# Antibody Fv variants against a Rhodobacterales helix-turn-helix domain protein

Target, a helix-turn-helix domain protein from Rhodobacterales: MGHQTQPIAVRDTTAAKMLDLPATEFHKLVNAGALPKPCNLGHHVRWRVSDIQAILDGHAARPSEDFEL

Starting Fv, numbered sequentially along each chain: VH: QVQLVESGGGVVRPGRSLRLSCAASGFTFSYHAMNWVRQAPGKGLEWVAYINQFGDSKYYRDSVKGRFTISRDDSKNTLYLQMNSLRTEDTAVYYCAREPPSWEDDNKDLFGLEVWGLGTTVTVSS VL: DIVMTQSPLSLSVTPGEPASISCRSSQSLLDSNGDNYLDWYLQKPGHSPQLLIYLASNRFSGVPDRFSGSGSGTEYTLKISRVEAEDVGVYYCMQTSAFPDTFGQGTKLEIK

Computed backbone of the complex, before any changes:
């Protein structure tokens, strides 16, 4: 949510670079479900920057819950 | 060495189903969006379906929507086309085709159906 | 759907002479980045199609430099500077600007 004046959706190589990962590791993590799936704009495969940020912030930053689910 | 091999074609009556397979070898299958393209006897090429490299976006030509399902199993390096409710106008050679990989040494998107299989023949007749 | 119209539908060429094939789209294939989403394919007799040109003007790896693509917007051309016997087959343009992707009708190239 807190990005400034930058694209709202990026290709795989840019997304990997934003995470300081090799592109091959980025793809492995997407396939494993550890990073978000992309969207398609025609044949362009793009990641929303907010989705990448939400994975890093939302799941790790949320308070623990002590009740049974 | 890079190879796509289709299978699963055959002769069936209208209303029946077939599942086509496209076995990939010689490259990292999970890096590539995949397409099915068909060609009726004596006719031109007709795009049928697309699936992106992650399997989460799929697109179809209108005449097959609701009847055909494209899917992929990256653990088996295989692309599929499930064809239900077949019609005589679905009679064609079916090709699978690979798009360029989603990552490269340069930062450009590449395009085109760069590798094609040999095709598998589907005949739908009474 | 974007309609792709090729002309001519059939072409007979003396070996060593140039050939030109046109493809017109029912709407612009040009995006805001300046890319034209138009590919050219050759299907030789008895073979699977093969990619020649992608994004209107880029030769695919291994394609001879006698093949060139040009055009923008709604009008595209494939040129062969000197036709050889191995160039016989059916040529297709295909747009990838919008799903569903669509092919032209094909242009059959023969040797006189």
């Amino acid at each position: 949510m807190g990005h400034q004046t930058q694209p709202i959706a990026v290709r795989d190589t840019t997304a990997a670079k934003m995470l300081d990962l090799p592109a091959t590791e980025f793809h492995k993590l997407v396939n494993a479900g550890a990073l978000p799936k992309p969207c398609n704009l025609g044949h362009h495969v793009r990641w929303r920057v907010s989705d990448i940020q939400a994975i890093l912030d939302g799941h790790a930053a949320r308070p623990s819950e002590d009740f049974e689910l | 060495q890079v190879q796509l091999v289709e299978s699963g074609g055959g002769v069936v009556r209208p209303g029946r189903s077939l599942r086509l397979s496209c076995a990939a070898s010689g490259f990292t299958f999970s890096y590539h969006a995949m397409n099915w393209v068909r060609q009726a006897p004596g006719k031109g090429l007709e795009w049928v379906a697309y699936i992106n490299q992650f399997g989460d976006s799929k697109y179809y030509r209108d005449s097959v929507k609701g009847r055909f399902t494209i899917s992929r199993d990256d653990s088996k390096n295989t692309l599929y086309l499930q064809m239900n409710s077949l019609r005589t106008e679905d009679t064609a050679v079916y090709y699978c085709a690979r798009e360029p990989p989603s990552w490269e040494d340069d930062n450009k998107d590449l395009f085109g159906l760069e590798v094609w299989g040999l095709g598998t023949t589907v005949t739908v007749s009474s | 759907d974007i309609v792709m119209t090729q002309s001519p539908l059939s072409l007979s060429v003396t070996p060593g002479e140039p050939a030109s094939i046109s493809c017109r789209s029912s709407q612009s294939l040009l995006d805001s980045n300046g890319d034209n989403y138009l590919d050219w394919y050759l299907q030789k007799p008895g073979h699977s199609p093969q990619l020649l040109i992608y994004l209107a003007s880029n030769r695919f790896s291994g394609v001879p430099d006698r093949f060139s693509g040009s055009g923008s917007g709604t009008e595209y051309t494939l040129k062969i500077s000197r036709v050889e016997a191995e160039d016989v087959g059916v040529y297709y343009c295909m747009q990838t600007s919008a799903f569903p992707d669509t092919f032209g009708q094909g242009t059959k190239l023969e040797i006189k």

All structures and all effects on binding described here are computed estimates, not measurements.

1. Light-chain F99, in CDR-L3, rests against target G42 and H43. What does the mutation F99L do?

Prediction: Binding is expected to weaken, so the starting design remains the current lead. The variant cannot be placed reliably on the target, but leucine may be a poor substitute for a flat aromatic ring.

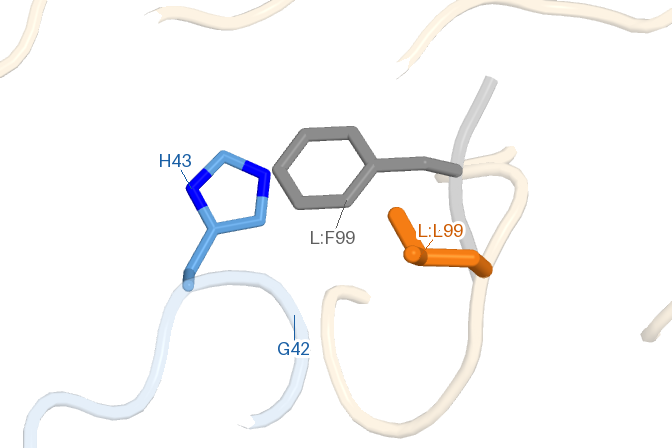
Light-chain F99L beside target G42 and H43, with the old side chain gray, the new one orange and target residues blue. Each close-up shows one of several predicted models, with close polar atoms joined by dashes; the text counts only contacts that most of the models share.

2. What if light-chain F99R puts a positive charge in place of the ring that meets target G42 and H43?

Prediction: The calculation disfavors it, and the bound arrangement is uncertain. Since both a hydrophobic and a charged replacement fall short, the ring's shape probably matters.

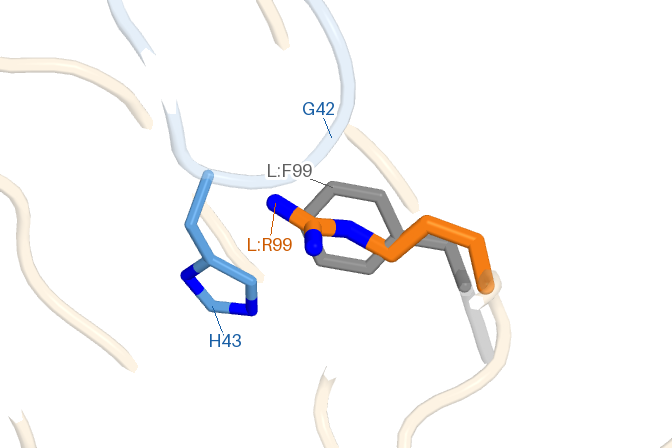
Light-chain F99R, overlaid on the earlier design's pose, with target G42 and H43.

3. Light-chain D101, also in CDR-L3, lies against target H43 and hydrogen-bonds to it. How does D101Q fare?

Prediction: Predicted binding is reduced, and D101 stays. No dependable structure emerges, though the longer, neutral glutamine may suit the histidine less well than a short carboxylate.

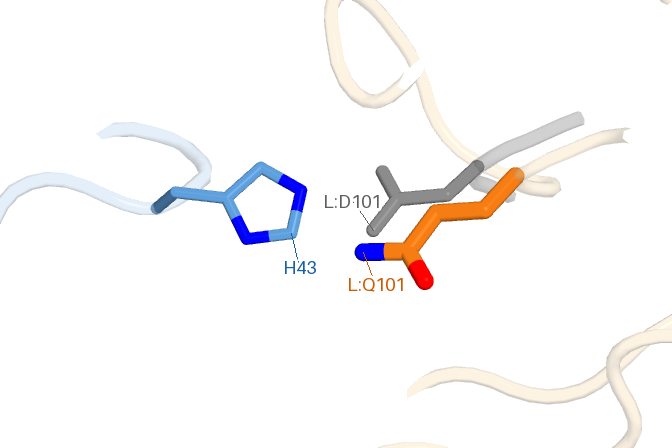
Light-chain D101Q next to target H43.

4. Heavy-chain N52, in CDR-H2, hydrogen-bonds to target N40. What follows from N52T?

Prediction: The modelled interaction gets weaker, and the mutation is dropped. Its contacts are uncertain, but the shorter, branched threonine may be unable to reproduce the amide's hydrogen bond.

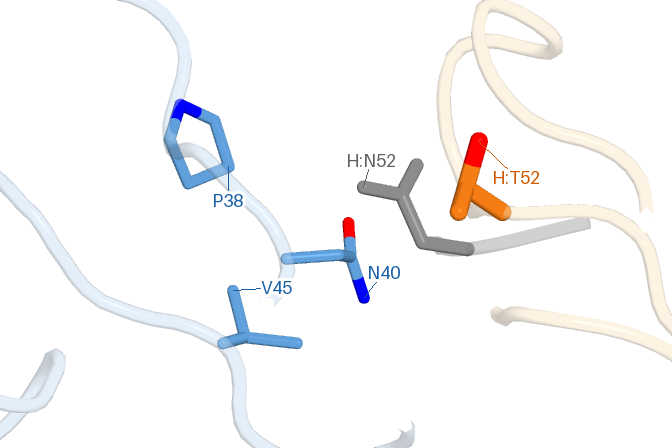
Heavy-chain N52T with target P38, N40 and V45.

5. Heavy-chain D56, in CDR-H2, only grazes target K37 and P38. What is the effect of D56N?

Prediction: This is a predicted gain, and the variant becomes the current lead. N56 settles against target K37 and hydrogen-bonds to the backbone of P38, while heavy-chain D109 gains contact with target H44. A likely reason is that asparagine can donate a hydrogen bond to a backbone carbonyl, which a charged aspartate cannot.

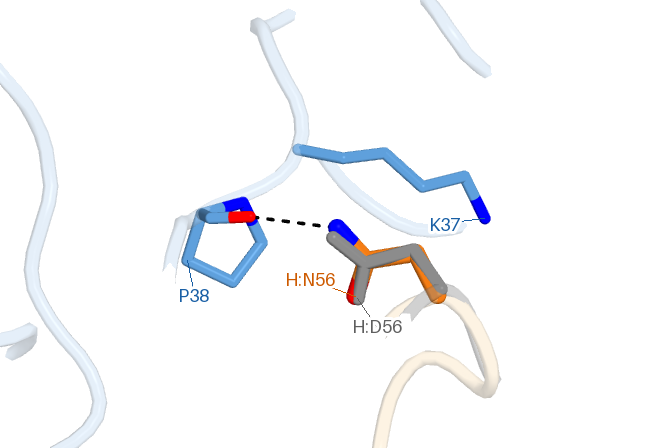
Heavy-chain D56N beside target K37 and P38.

6. With heavy-chain N56 now in place, how does heavy-chain N52T, again replacing a hydrogen-bond partner of target N40, compare with the current lead?

Prediction: It is expected to be a much weaker binder, so N52 is retained. Again there is no trustworthy pose. The amide appears to matter whether position 56 holds aspartate or asparagine.

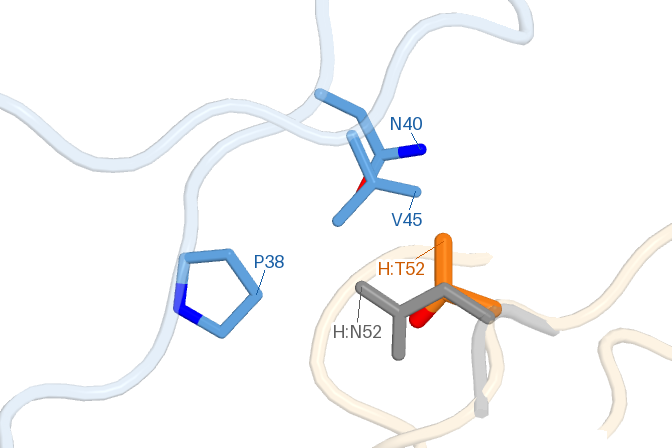
Heavy-chain N52T among target P38, N40 and V45.

7. Light-chain D101E lengthens the side chain that hydrogen-bonds to target H43 while preserving its charge. What happens?

Prediction: A large predicted loss results, with no clear binding geometry, and the current lead stands. Taken with D101Q, this suggests that the site needs aspartate's short reach and that charge alone is insufficient.

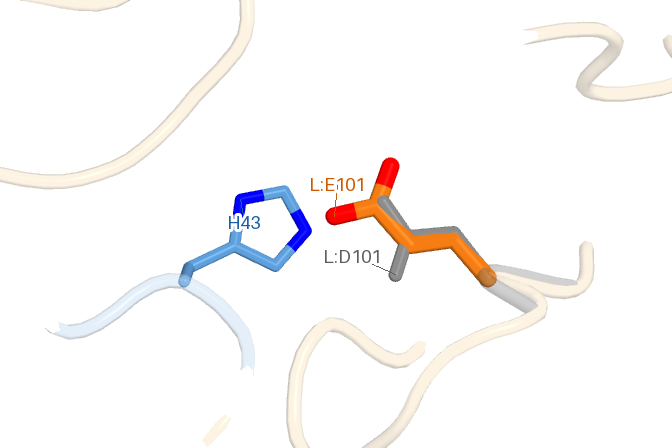
Light-chain D101E, superimposed on the earlier design's pose, near target H43.

8. Heavy-chain S57, in CDR-H2, both touches and hydrogen-bonds to target N40. How does S57I compare?

Prediction: It is disfavored by the calculation, and serine stays. Isoleucine still lies against target N40 but has no hydroxyl, so the missing hydrogen bond is the probable cost.

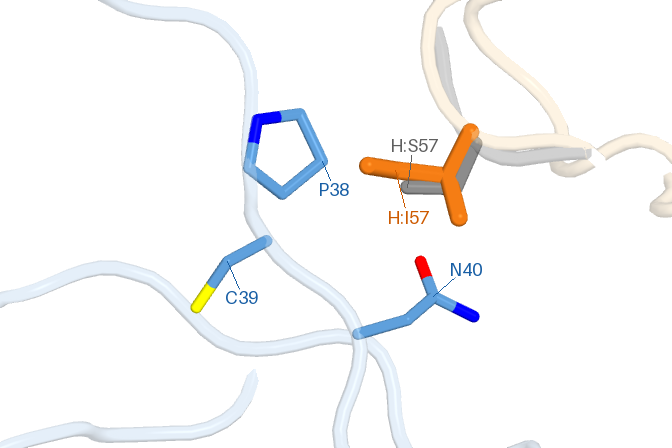
Heavy-chain S57I with target P38, C39 and N40.

9. Heavy-chain K108, in CDR-H3, hydrogen-bonds through its backbone to target R11. What does K108W do?

Prediction: The modelled interaction gets far weaker, and K108 is kept. The variant's placement is unresolved, and a backbone bond does not itself explain a side-chain preference. Bulky tryptophan might distort the loop.

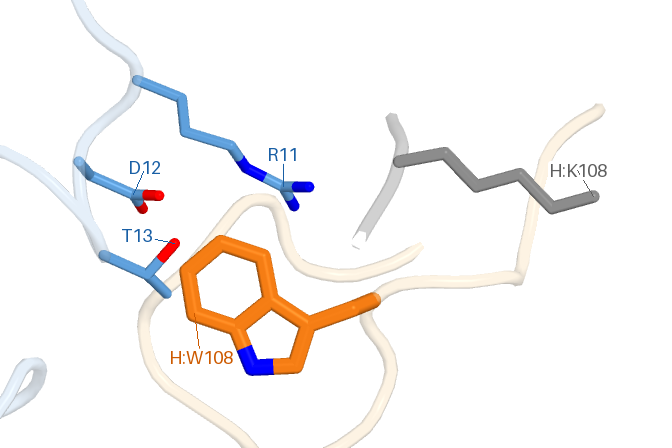
Heavy-chain K108W, overlaid on the earlier design's pose, with target R11, D12 and T13.

10. Neighboring heavy-chain N107 makes only glancing contact with target R11. What is the result of N107D?

Prediction: Predicted binding is improved, and N107D joins D56N in the current lead. The aspartate still only brushes R11, while heavy-chain Y31 and W103 gain contact with target T24. The local contacts do not explain the result, although a negative charge near the arginine may help.

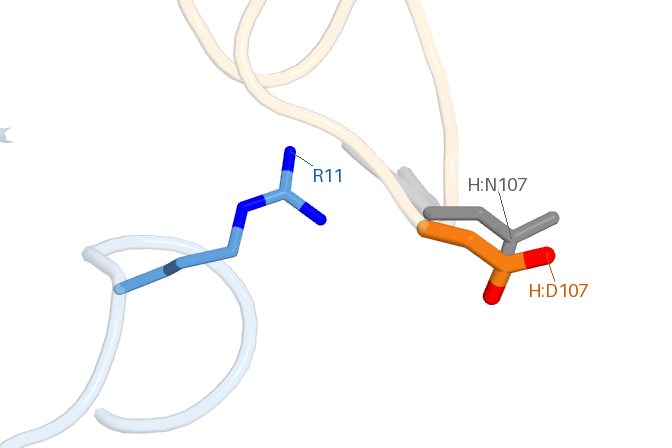
Heavy-chain N107D near target R11.

11. Heavy-chain F54, in CDR-H2, nestles among target H27, V30, N31, P38 and W47, and its backbone hydrogen-bonds to target K37. How does F54Y fare?

Prediction: The variant is expected to be a stronger binder and becomes the current lead. Tyrosine keeps those contacts and adds a hydrogen bond to target H27. In CDR-H1, heavy-chain S30 also forms hydrogen bonds to that histidine, and heavy-chain Y31 moves onto it from target T24. The hydroxyl seems to satisfy the polar edge of a largely hydrophobic patch.

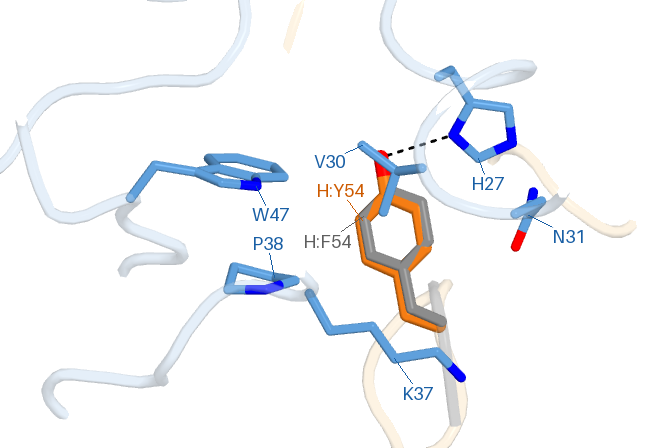
Heavy-chain F54Y among target H27, V30, N31, K37, P38 and W47.

12. Heavy-chain N56 contacts target K37 and hydrogen-bonds to the P38 backbone. What happens when N56D restores aspartate in the current lead?

Prediction: There is a predicted loss, so N56 is carried forward. Aspartate scarcely reaches either residue. Heavy-chain Q53 gains contact with target H27, but the backbone bonds from heavy-chain Y54 to target K37 and from heavy-chain D107 to target R11 disappear. This supports the inference that position 56 needs a hydrogen-bond donor.

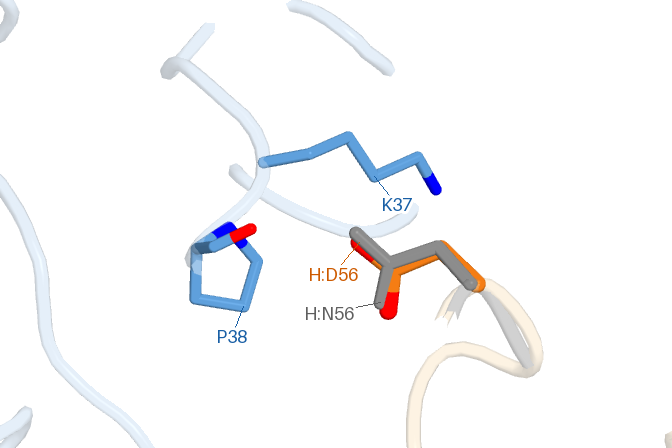
Heavy-chain N56D beside target K37 and P38.

13. Heavy-chain Y59, in CDR-H2, leans on target N40. What does Y59L change?

Prediction: The modelled interaction weakens, and tyrosine stays. Leucine leaves N40 and only skims target G42. Heavy-chain Q53 picks up target H27, but heavy-chain S30 and D107 lose hydrogen bonds, and light-chain Y37 no longer packs against target H44. Leucine probably lacks the ring's reach.

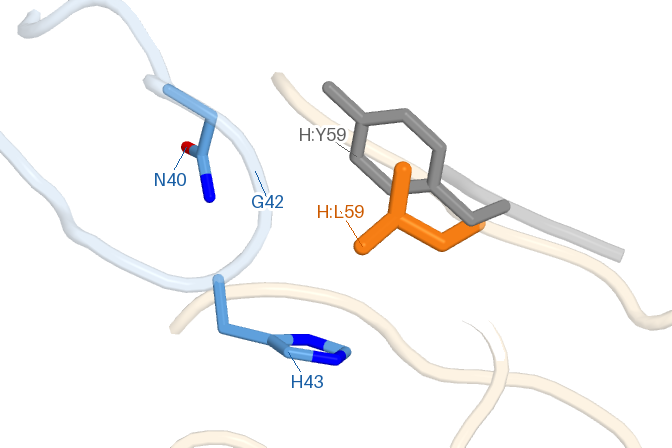
Heavy-chain Y59L with target N40, G42 and H43.

14. Heavy-chain D109, in CDR-H3, forms salt bridges with target R11 and R46, and it touches and hydrogen-bonds to target H44. What is the effect of D109P?

Prediction: Predicted binding is greatly reduced, and the mutation is set aside. Proline makes no lasting target contact, and heavy-chain Y54, Y59 and W103 lose interactions, although light-chain Y37 and T96 gain some. Losing the salt bridges is the likely cause, perhaps compounded by proline's constraint on the backbone.

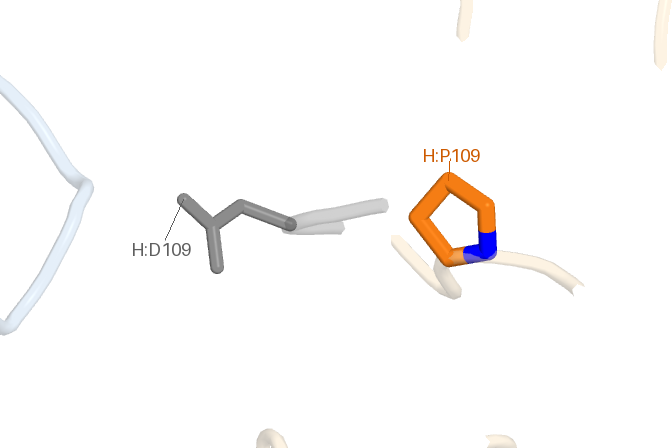
Heavy-chain D109P, with the earlier binder overlaid on the new pose.

15. Heavy-chain F111, also in CDR-H3, sits against target H43 and H44. How does F111L compare?

Prediction: A weaker binder is expected, leaving the current lead in place. Leucine has no consistent contact with the target, and heavy-chain E99 loses its hydrogen bond to target H43. The broad ring probably spans the histidines in a way leucine cannot.

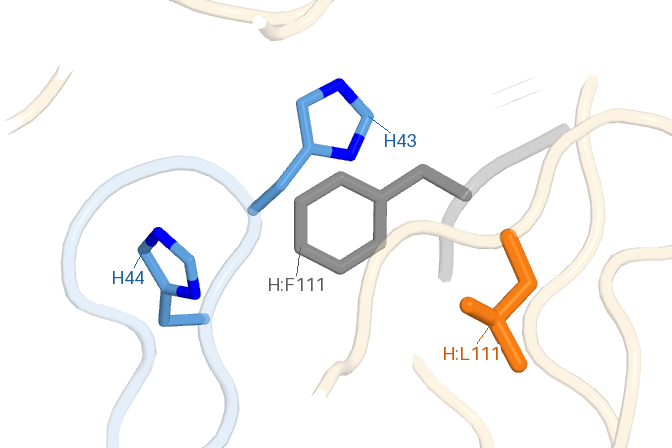
Heavy-chain F111L beside target H43 and H44.

16. Heavy-chain D109K reverses the charge of the residue that engages target R11, R46 and H44. What follows?

Prediction: The calculation strongly disfavors it, and D109 stays. Lysine finds no stable partner. Heavy-chain D106 forms a salt bridge with target R11, and light-chain Y37 and T96 gain contacts, but heavy-chain Y59, W103 and D105 lose some. Both proline and lysine remove the carboxylate, which points to its pairing with the arginines as the key feature.

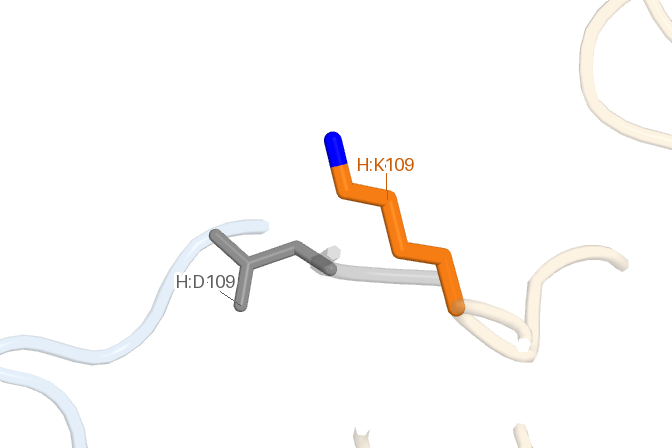
Heavy-chain D109K, with the earlier binder superimposed on the new pose.

The best design of the series carries heavy-chain F54Y, D56N and N107D. It has a confidently modelled interface and is expected to be a much stronger binder than the starting Fv.

Its sequence: VH: QVQLVESGGGVVRPGRSLRLSCAASGFTFSYHAMNWVRQAPGKGLEWVAYINQYGNSKYYRDSVKGRFTISRDDSKNTLYLQMNSLRTEDTAVYYCAREPPSWEDDDKDLFGLEVWGLGTTVTVSS VL: DIVMTQSPLSLSVTPGEPASISCRSSQSLLDSNGDNYLDWYLQKPGHSPQLLIYLASNRFSGVPDRFSGSGSGTEYTLKISRVEAEDVGVYYCMQTSAFPDTFGQGTKLEIK

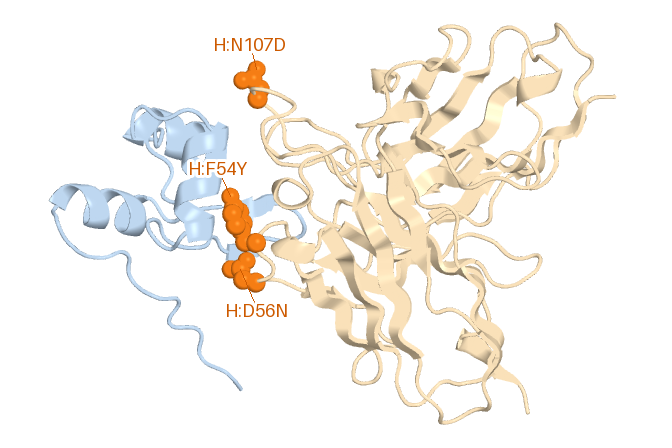
The whole final complex, with the target pale blue, the binder pale orange and the side chains of heavy-chain Y54, N56 and D107 as orange spheres.

What does this target want from a binder? Around target R11 and R46, the predictions favor an acidic CDR-H3. Heavy-chain D109 supplies the salt bridges, aspartate is preferred to asparagine at heavy-chain 107, and the backbone of heavy-chain residues 105 to 108 hydrogen-bonds to R11.

In CDR-H2, they favor aromatic rings combined with well-placed polar groups. Heavy-chain Y54 covers the patch around target V30, P38 and W47 while hydrogen-bonding to H27, and heavy-chain N56 offers a donor to the target backbone at P38. Target N40 is best served by the amide of heavy-chain N52, the hydroxyl of S57 and the ring of Y59. Along target G42, H43 and H44, the preference is for phenylalanine at light-chain 99 and heavy-chain 111, with a short acid at light-chain 101.

The predictions argue against trading these rings for leucine or putting isoleucine at heavy-chain 57. The largest predicted losses come from removing the acid at heavy-chain 109, placing tryptophan at heavy-chain 108, lengthening light-chain D101 to glutamate and, once heavy-chain N56 is present, replacing heavy-chain N52 with threonine.